The target is a DUF7793 domain-containing protein from Polyangium, and the sequence shown may be one domain of a longer protein. The binder is a nanobody, a single antibody domain that reaches its target mainly through three loops, CDR1 to CDR3. Both chains are numbered sequentially from their first residue.

Target sequence: MDSPQNPAHLDLTYEEDLLVVRLAGHYDLEVELCVQRARDAIEATYGYRLILLDARKIGTVTPEARKTMVTWSRGRKAPSAIAMFGANFSGMTLAKMVLSAVRVLSKRPMRFEFFETEAAARAWLGERREDLRKLVP

Starting binder sequence: QVQLVETGGGLVQAGGSLRLSCATSGFDSSKYDMGWYRQAPGKERELVASIFLFNTKIYADSVKGRFTISRDNAKNTISLEMNSLKPDDTAVYYCNILDIDYPPDSNWGQGTQVTVSS

The two are predicted to dock like this:
């Protein structure tokens, strides 16, 4: 299977205002920079970020990617909701630590939640979409 | 001042093809991520394709496999090749910068109408 534009089997798709990120392998700096550009694109378009993360096949998250994610987040003013599904316990614990640090260091509205299934994650994001739309001008 | 001029729209039958062009001026488009949007009557403007620095491309699921975004930095143009067009693709199409420091509301061109008849 050819994926010449995406590192580590990264798959990015827009579903209207929803950015769908499907992860495989290591989440390194190159992957993070690609996801950042996609997050910037939906923010520029809709004024908020609504994100579904498929973490069923995620590998390690590198220190460089974590640091860069924090740096990117400090410069952002748009509200966001992030749902991750399919991570194992260790991956979920690491993601929760990173996303909690991002939320504390940024003063913008940011919600995140973890799910076992894609369906549960999508249902939660549907509810958060309405909250986010009320926060944009 | 930033200017974006969309051309290439028209009336086509379902299953047909069109190639849209976006002429950019007033900025160096090679330094920015760029996108194509569409807005159908009564709907919000939707991002349908983006082309990032180093040629990474992302599409809406509704057009993936049918539309191709490309850029020619020497000519300051962004293109959208649309194949297998459907009536649901009927909309005014716009290009714009994908950068939060250049809010799109100040830059929209006139757009180009695409109408796909069944």
């Amino acid at each position: 299977m050819d994926s010449p534009q995406n590192p580590a089997h990264l798959d990015l798709t827009y579903e209207e205002d929803l950015l769908v990120v499907r992860l495989a392998g290591h989440y390194d700096l190159e992957v993070e920079l690609c996801v950042q550009r996609a997050r910037d694109a939906i923010e520029a378009t809709y004024g908020y970020r609504l994100i579904l993360l498929d973490a069923r096949k995620i590998g390690t998250v590198t220190p460089e990617a974590r640091k860069t994610m924090v740096t990117w987040s400090r410069g952002r003013k748009a509200p966001s909701a992030i749902a991750m599904f399919g991570a194992n316990f260790s991956g979920m614990t690491l993601a929760k630590m990173v996303l909690s640090a991002v939320r504390v260091l940024s003063k913008r509205p940011m919600r995140f939640e973890f799910f076992e299934t894609e369906a549960a994650a999508r249902a939660w994001l549907g509810e958060r979409r309405e909250d986010l739309r009320k926060l944009v001008p | 001042q930033v200017q974006l001029v969309e051309t290439g729209g028209g009336l086509v039958q379902a299953g047909g093809s069109l190639r849209l062009s976006c002429a950019t001026s007033g900025f160096d488009s090679s330094k920015y991520d760029m996108g194509w949007y569409r807005q159908a009557p009564g709907k919000e403007r939707e991002l349908v394709a983006s082309i990032f620095l180093f040629n990474t491309k992302i599409y809406a699921d509704s057009v993936k496999g049918r539309f191709t975004i490309s850029r020619d930095n020497a000519k300051n143009t962004i293109s959208l090749e649309m194949n297998s067009l459907k009536p649901d693709d009927t909309a005014v199409y716009y290009c714009n910068i994908l950068d939060i420091d250049y809010p799109p509301d100040s830059n929209w061109g006139q757009g180009t109408q695409v109408t796909v008849s069944s």

The site combines a strand running from Asp11 to Glu15, a helical stretch from Arg37 to Tyr46, and loop residues such as Ser3, Pro4, Asn6 and Arg76. It is mixed in character: Leu12, Ala38 and Ala41 offer small greasy surfaces, Arg37 is positive, and Glu15, Asp40 and Glu43 are negative.

In the starting model, the binder's Ile58 lies against target Leu12, Thr13, Tyr14 and Ala38, while its Phe52 covers Arg37, Ala38 and Ala41. Binder Ser50 hydrogen-bonds to target Tyr14, and binder Tyr59 and Asp61 pair with that same tyrosine backbone to backbone. Binder Asp33 forms a salt bridge with target Arg37, and binder Lys64 forms one with target Asp11. In CDR3, Leu98 and Ile100 rest on the helix.

Every structure and every effect described here is computed; no binding measurement informs any of it. "The reference" means the best design so far, and each mutant is compared with it.

## Mutant 1: F54D

With F54D, the binder may well bind the target far less avidly, by prediction, so the reference keeps Phe54. This CDR2 residue sits at the rim of the interface, making only slight contact with target Gln5. With Asp54, the model no longer settles on a binding arrangement. The edit swaps a large aromatic side chain for a small charged one, but so slight a contact does not explain so large a predicted loss.

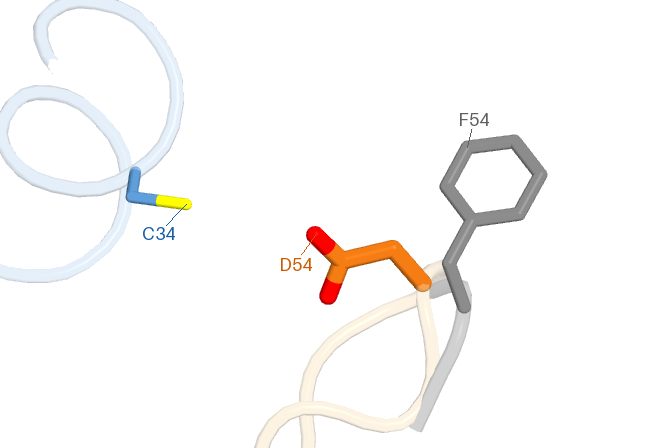
F54D laid onto the earlier design's pose, with the old side chain in gray, the new one in orange and target Cys34 in blue. Only one of the repeated predictions is pictured each time, with dashes for its possible hydrogen bonds; the text goes by what most predictions agree on, which may be fewer bonds.

## Mutant 2: D105R

Scoring D105R suggests better predicted binding to the target, and Arg105 is carried forward. The position is in CDR3, and neither the old aspartate nor the new arginine holds a lasting contact with the target. The edit replaces a negative charge with a positive one. Since CDR3 lies close to the target's acidic Glu43, shedding the negative charge may ease the approach, though no direct contact confirms this.

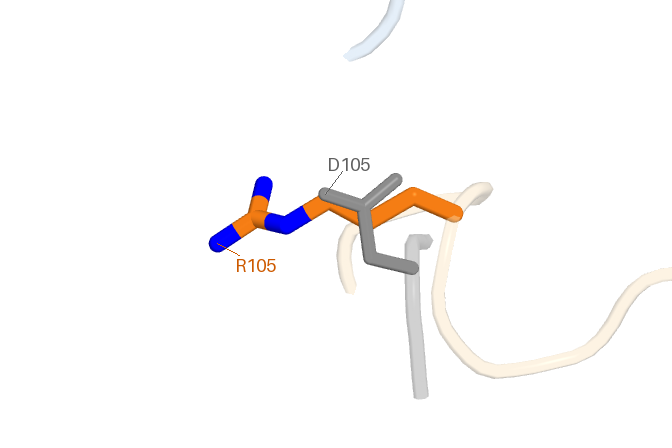
D105R in CDR3, where no target residue is close enough to be drawn.

## Mutant 3: K57N

Carrying K57N, the binder is, in relation to the running best, predicted to be greatly impaired in binding, and Lys57 stays. In the reference, the backbone of this CDR2 residue hydrogen-bonds to target Asn6. With Asn57, no binding arrangement can be modelled with confidence. Asparagine is shorter and lacks lysine's positive charge, but it still has a backbone, so the recorded contact does not show why the change should cost so much.

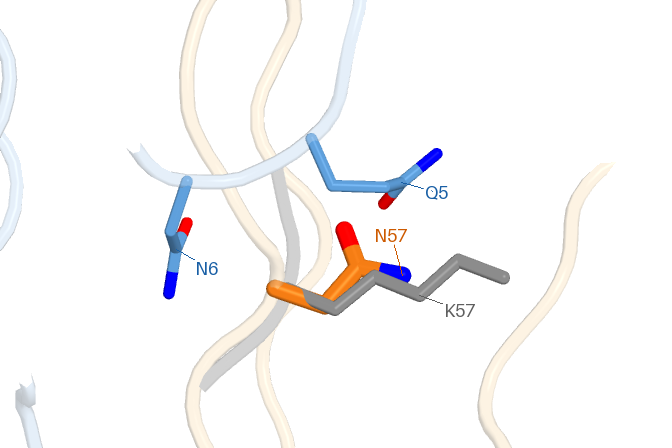
K57N laid onto the earlier design's pose, beside target Gln5 and Asn6.

## Mutant 4: F54I, I58E and Y59W

With F54I, I58E and Y59W, the binder may well bind the target far less avidly, as modelled, and none of the three is kept. All lie in CDR2, and the mutant adopts a different pose. Glu58 leaves the surface of Leu12, Thr13, Tyr14 and Ala38 that Ile58 covers, and instead meets target Phe89, Met92 and Lys96, with a salt bridge to the lysine. Ile54 now rests on target Leu99, while Trp59 loses the backbone pairing with Tyr14 and only grazes Phe89. A likely contributor is the charge on Glu58, which suits a greasy surface poorly, but the three edits cannot be separated.

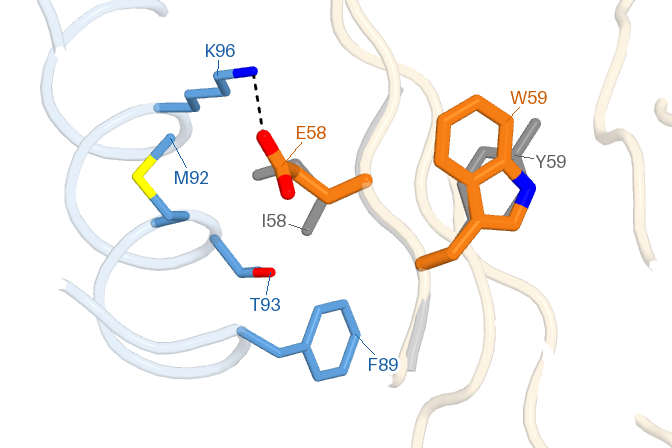
I58E and Y59W, with the old binder laid onto the new pose, near target Phe89, Met92, Thr93 and Lys96.

## Mutant 5: N55G

Scoring N55G suggests far poorer predicted binding to the target, so Asn55 remains in the reference. This CDR2 residue makes only a glancing contact with target Gln5. Gly55 has no side chain, and the model loses its certainty about where the binder sits. Glycine also makes a backbone more flexible, so a less settled loop is one possible reason; the lost contact alone looks too small.

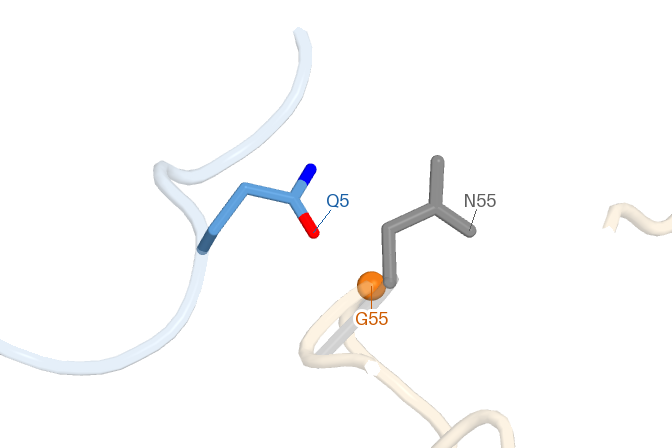
N55G laid onto the earlier design's pose, beside target Gln5.

## Mutant 6: I100V

Carrying I100V, the binder is, in relation to the running best, predicted to be improved in binding, and Val100 joins Arg105 in the reference. In CDR3, Ile100 rests on target Asp40, Glu43 and Arg76. Val100 keeps the first two and exchanges Arg76 for Ala44. Elsewhere, binder Phe52 gives up its contact with target Ala38. The slightly smaller greasy side chain may simply fit better against this part of the helix.

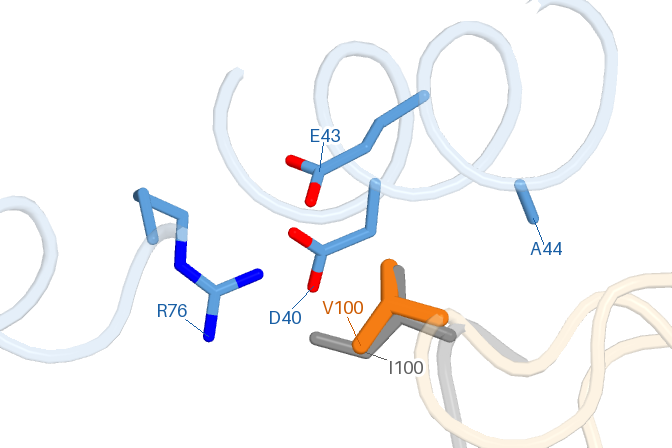
I100V in CDR3, with target Asp40, Glu43, Ala44 and Arg76.

## Mutant 7: N55G, K57T and I58V

With N55G, K57T and I58V, the binder may well bind the target far less avidly, the prediction says, and all three CDR2 edits are dropped. Before the change, Asn55 brushes target Pro4, Lys57 brushes Asn6, and Ile58 is firmly placed against Leu12, Thr13, Tyr14 and Ala38. Afterward, the binding arrangement is too uncertain to assign contacts. Val58 is still greasy but smaller than isoleucine, so it may fill the surface less well. N55G is also predicted to be harmful by itself, so the loss cannot be pinned on position 58.

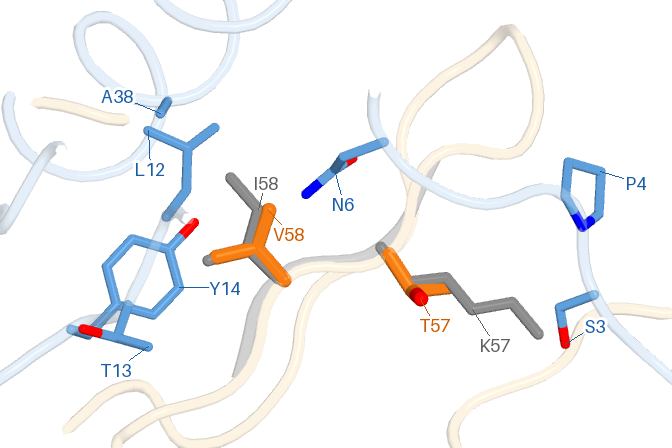
K57T and I58V laid onto the earlier design's pose, with target Ser3, Pro4, Asn6, Leu12, Thr13, Tyr14 and Ala38.

## Mutant 8: S29F, F54D and Y102R

Scoring S29F, F54D and Y102R suggests better predicted binding to the target, and all three edits enter the reference. Phe29 in CDR1 and Arg102 in CDR3 make no lasting target contact, and nor did the residues they replace. Asp54 in CDR2 gains a salt bridge with target Arg37, where Phe54 only grazed Pro4. Meanwhile, binder Asp33 loses its own salt bridge with Arg37, and Ile58 loses Thr13.

Opposite charges make the new pairing a plausible help. Yet F54D alone, tried in the original design, is predicted to be harmful, so its value may depend on the surrounding sequence. The gain belongs to the set.

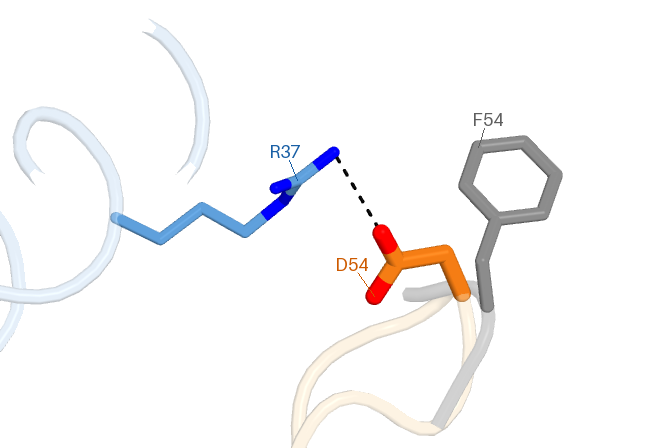
F54D in CDR2, facing target Arg37.

## Mutant 9: S50R, F52G and D99T

Carrying S50R, F52G and D99T, the binder is, in relation to the running best, predicted to be greatly impaired in binding, and the reference is unchanged. Ser50 in CDR2 both hydrogen-bonds to and lies against target Tyr14; nearby Phe52 covers Arg37 and Ala41; and Asp99 in CDR3 lightly touches Ala44. The mutant has no dependable modelled pose. Glycine removes all of Phe52's greasy surface, a plausible part of the loss, but the edits are not tested apart.

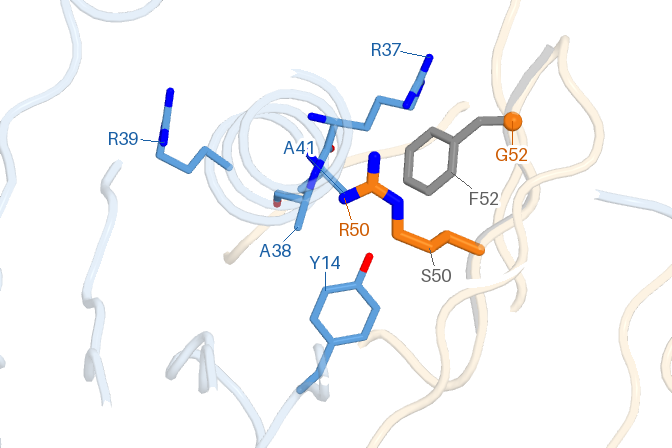
S50R and F52G laid onto the earlier design's pose, with target Tyr14, Arg37, Ala38, Arg39 and Ala41.

## Mutant 10: F52W

With F52W, the binder may well bind the target far less avidly, according to the model, and Phe52 stays. Trp52 is also aromatic and still finds a surface, touching target Cys34, Arg37 and Ala38, but it loses Ala41. The whole pose shifts with it: binder Asp54 loses its salt bridge with Arg37, Ile58 loses Ala38, and Lys64 loses its packing on Thr13. Tryptophan's extra bulk probably disturbs a close fit here.

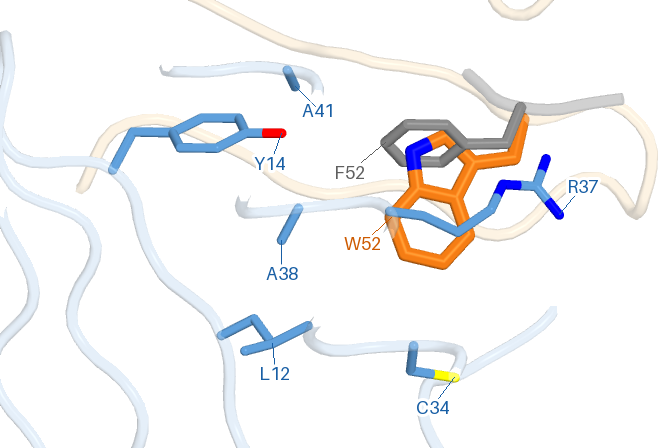
F52W in CDR2, with target Leu12, Tyr14, Cys34, Arg37, Ala38 and Ala41.

## Mutant 11: D54N, N55W and I58W

Scoring D54N, N55W and I58W suggests far poorer predicted binding to the target, and none of these CDR2 edits is retained. The reference has Asp54 in a salt bridge with target Arg37, Asn55 against Ser3, and Ile58 against Leu12, Tyr14 and Ala38. The mutant yields no trustworthy arrangement. Asn54 is neutral and cannot keep the salt bridge, which may contribute, although two bulky tryptophans arrive at the same time.

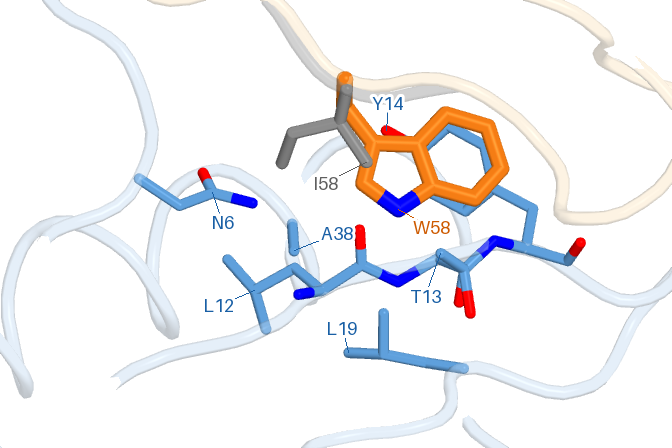
I58W laid onto the earlier design's pose, with target Asn6, Leu12, Thr13, Tyr14, Leu19 and Ala38.

## Mutant 12: R105Q

Carrying R105Q, the binder is, in relation to the running best, predicted to be about unchanged in binding, and the reference keeps Arg105. That CDR3 arginine only skims target Ala44, and Gln105 makes no lasting contact at all. Glutamine is polar but uncharged, so a positive charge seems to matter little here. This fits the idea that D105R helps mainly by removing the aspartate.

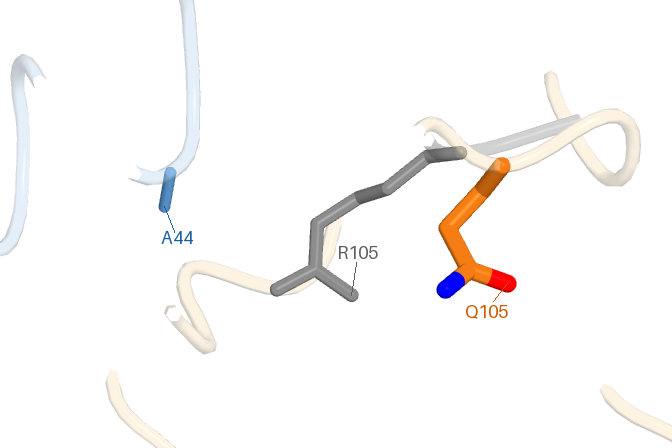
R105Q in CDR3, near target Ala44.

## Mutant 13: L98F

With L98F, the binder may well bind the target far less avidly, by prediction, so Leu98 is kept. This CDR3 residue lies on target Ala41, and Phe98 does the same. Binder Ile58 even regains contact with Thr13. The contacts therefore do not explain the large predicted loss; phenylalanine's larger, flatter ring may fit poorly, but nothing recorded at the interface shows it.

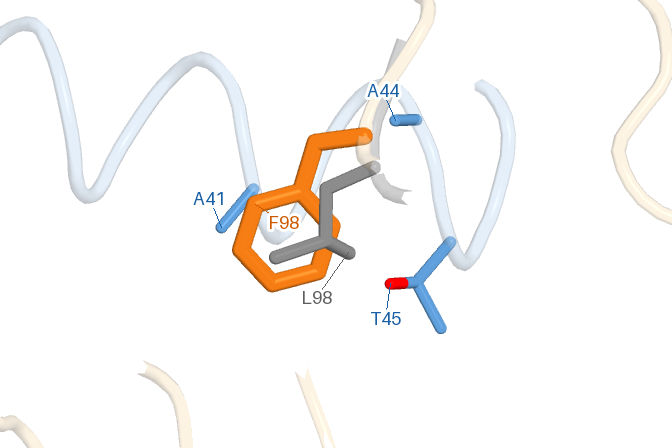
L98F in CDR3, with target Ala41, Ala44 and Thr45.

## Mutant 14: F52L, D54N and Y59W

Scoring F52L, D54N and Y59W suggests far poorer predicted binding to the target, and the reference again stands. Leu52 holds on to Arg37 but loses Ala41. Asn54 gives up the salt bridge with Arg37 and merely brushes Cys34. Trp59 preserves the backbone pairing with Tyr14. Binder Asp33 recovers its salt bridge with Arg37, Ile58 regains Thr13, and Asp61 regains Glu15, yet these gains do not rescue the prediction. The smaller, non-aromatic residue at 52 may be part of the problem, but the edits arrive together.

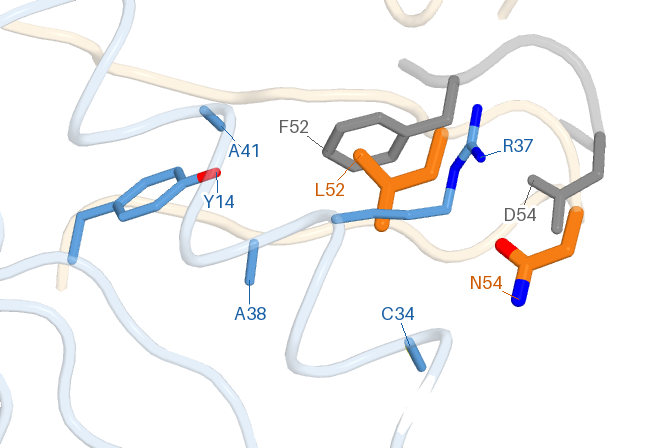
F52L and D54N in CDR2, with target Tyr14, Cys34, Arg37, Ala38 and Ala41.

## Mutant 15: S50Y, F52I and T56A

Carrying S50Y, F52I and T56A, the binder is, in relation to the running best, predicted to be greatly impaired in binding, and no edit is adopted. In CDR2 of the reference, Ser50 engages Tyr14, Phe52 covers Arg37 and Ala41, and Thr56 lightly touches Pro4, Asn6 and Arg37. The mutant's pose is left unresolved. Tyr50 is far larger than serine and may crowd the place beside Tyr14, but the separate contributions remain unknown.

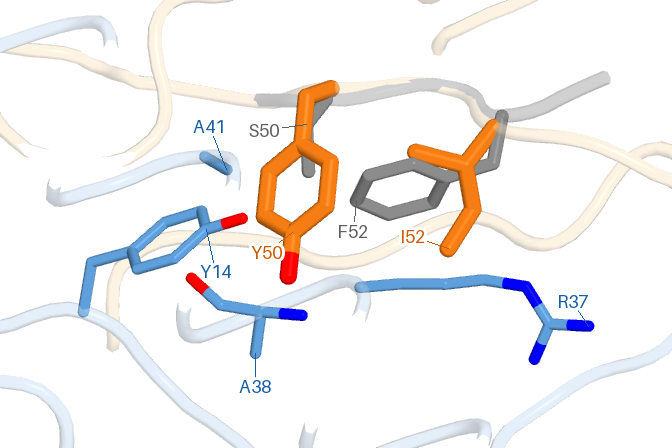
S50Y and F52I laid onto the earlier design's pose, with target Tyr14, Arg37, Ala38 and Ala41.

## Mutant 16: I58Y

With I58Y, the binder may well bind the target far less avidly, in the model's view, and Ile58 stays. It lies in CDR2 against target Leu12, Tyr14 and Ala38. With Tyr58, the model cannot place the binder reliably. Tyrosine is bulkier than isoleucine and carries a polar hydroxyl, so it is probably a poor match for this compact, largely greasy surface.

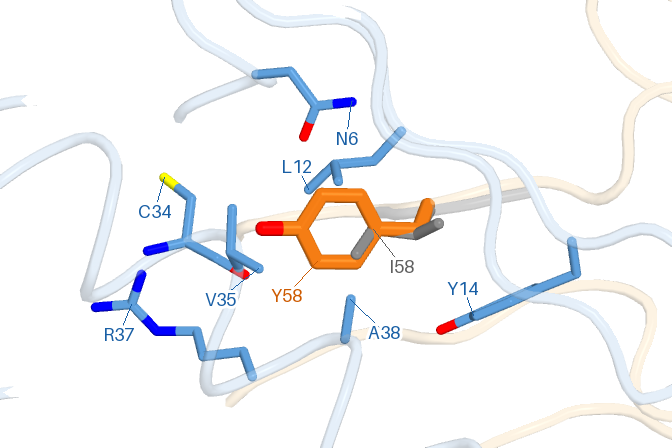
I58Y laid onto the earlier design's pose, with target Asn6, Leu12, Tyr14, Cys34, Val35, Arg37 and Ala38.

## Mutant 17: I58L

Scoring I58L suggests far poorer predicted binding to the target, so the reference keeps isoleucine. Leu58 is equally greasy and the same size, but the pose shifts: it lands on target Phe89, Met92 and Thr93 instead of Leu12, Tyr14 and Ala38, and binder Asp54 loses its salt bridge with Arg37. Because only the branching of the side chain changes, shape seems to matter here as well as greasiness.

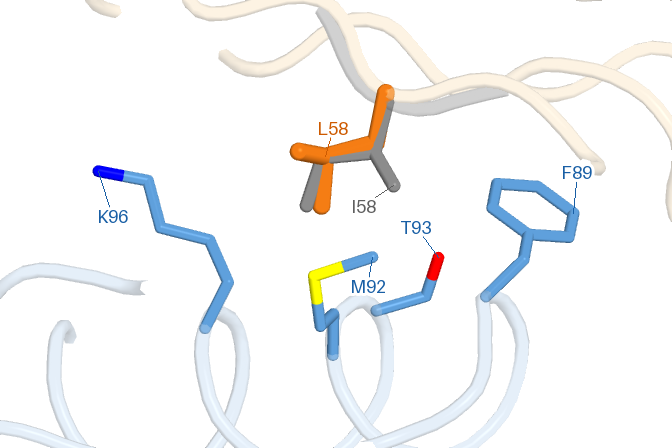
I58L, with the old binder laid onto the new pose, near target Phe89, Met92, Thr93 and Lys96.

## The resulting design

The best design is the one reached with mutant 8. It carries S29F, F54D, I100V, Y102R and D105R, and is predicted to bind far better than the starting binder, with a confident modelled interface.

Final binder sequence: QVQLVETGGGLVQAGGSLRLSCATSGFDFSKYDMGWYRQAPGKERELVASIFLDNTKIYADSVKGRFTISRDNAKNTISLEMNSLKPDDTAVYYCNILDVDRPPRSNWGQGTQVTVSS

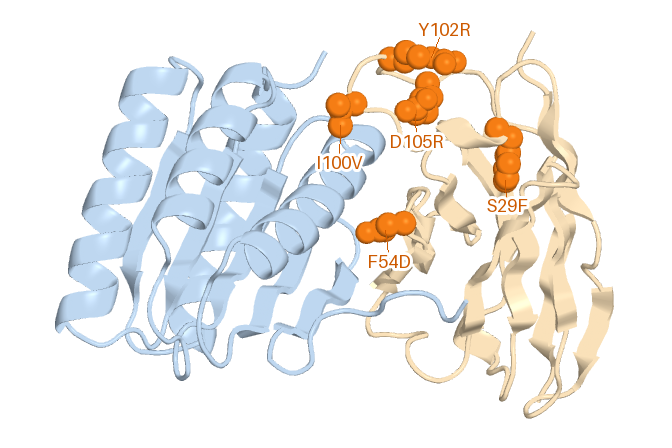
The whole final complex, target in pale blue and binder in pale orange, with the side chains that differ from the start shown as orange spheres.

## What this target wants from a binder

The predictions favor a compact greasy residue at binder position 58, facing target Leu12, Tyr14 and Ala38. Isoleucine is the one to keep: leucine and tyrosine are each predicted to do much worse alone, and valine, glutamate and tryptophan all appear in failing combinations. Position 52 favors phenylalanine over Arg37 and Ala41. Tryptophan is predicted to be harmful by itself, while glycine, leucine and isoleucine fare badly only in company, so their own effects are less certain.

At position 50, a small serine that hydrogen-bonds to Tyr14 looks worth preserving; arginine and tyrosine are tested only alongside other edits. Aspartate at 54 can pair with the positive Arg37, but it is favored only in the later background, and both asparagine replacements come with other changes. The backbone pairing of Tyr59 and Asp61 with target Tyr14 also deserves protection, though it does not secure good predicted binding by itself.

On the helix, leucine at 98 and valine at 100 are favored. At 105, avoiding a negative charge appears to matter more than adding a positive one. Asn55 and Lys57 warrant care despite their modest contacts, since N55G and K57N are each predicted to be costly alone. Above all, the predictions advise against extra bulk or charge where CDR2 meets the strand and helix, and against judging an edit by its contacts alone.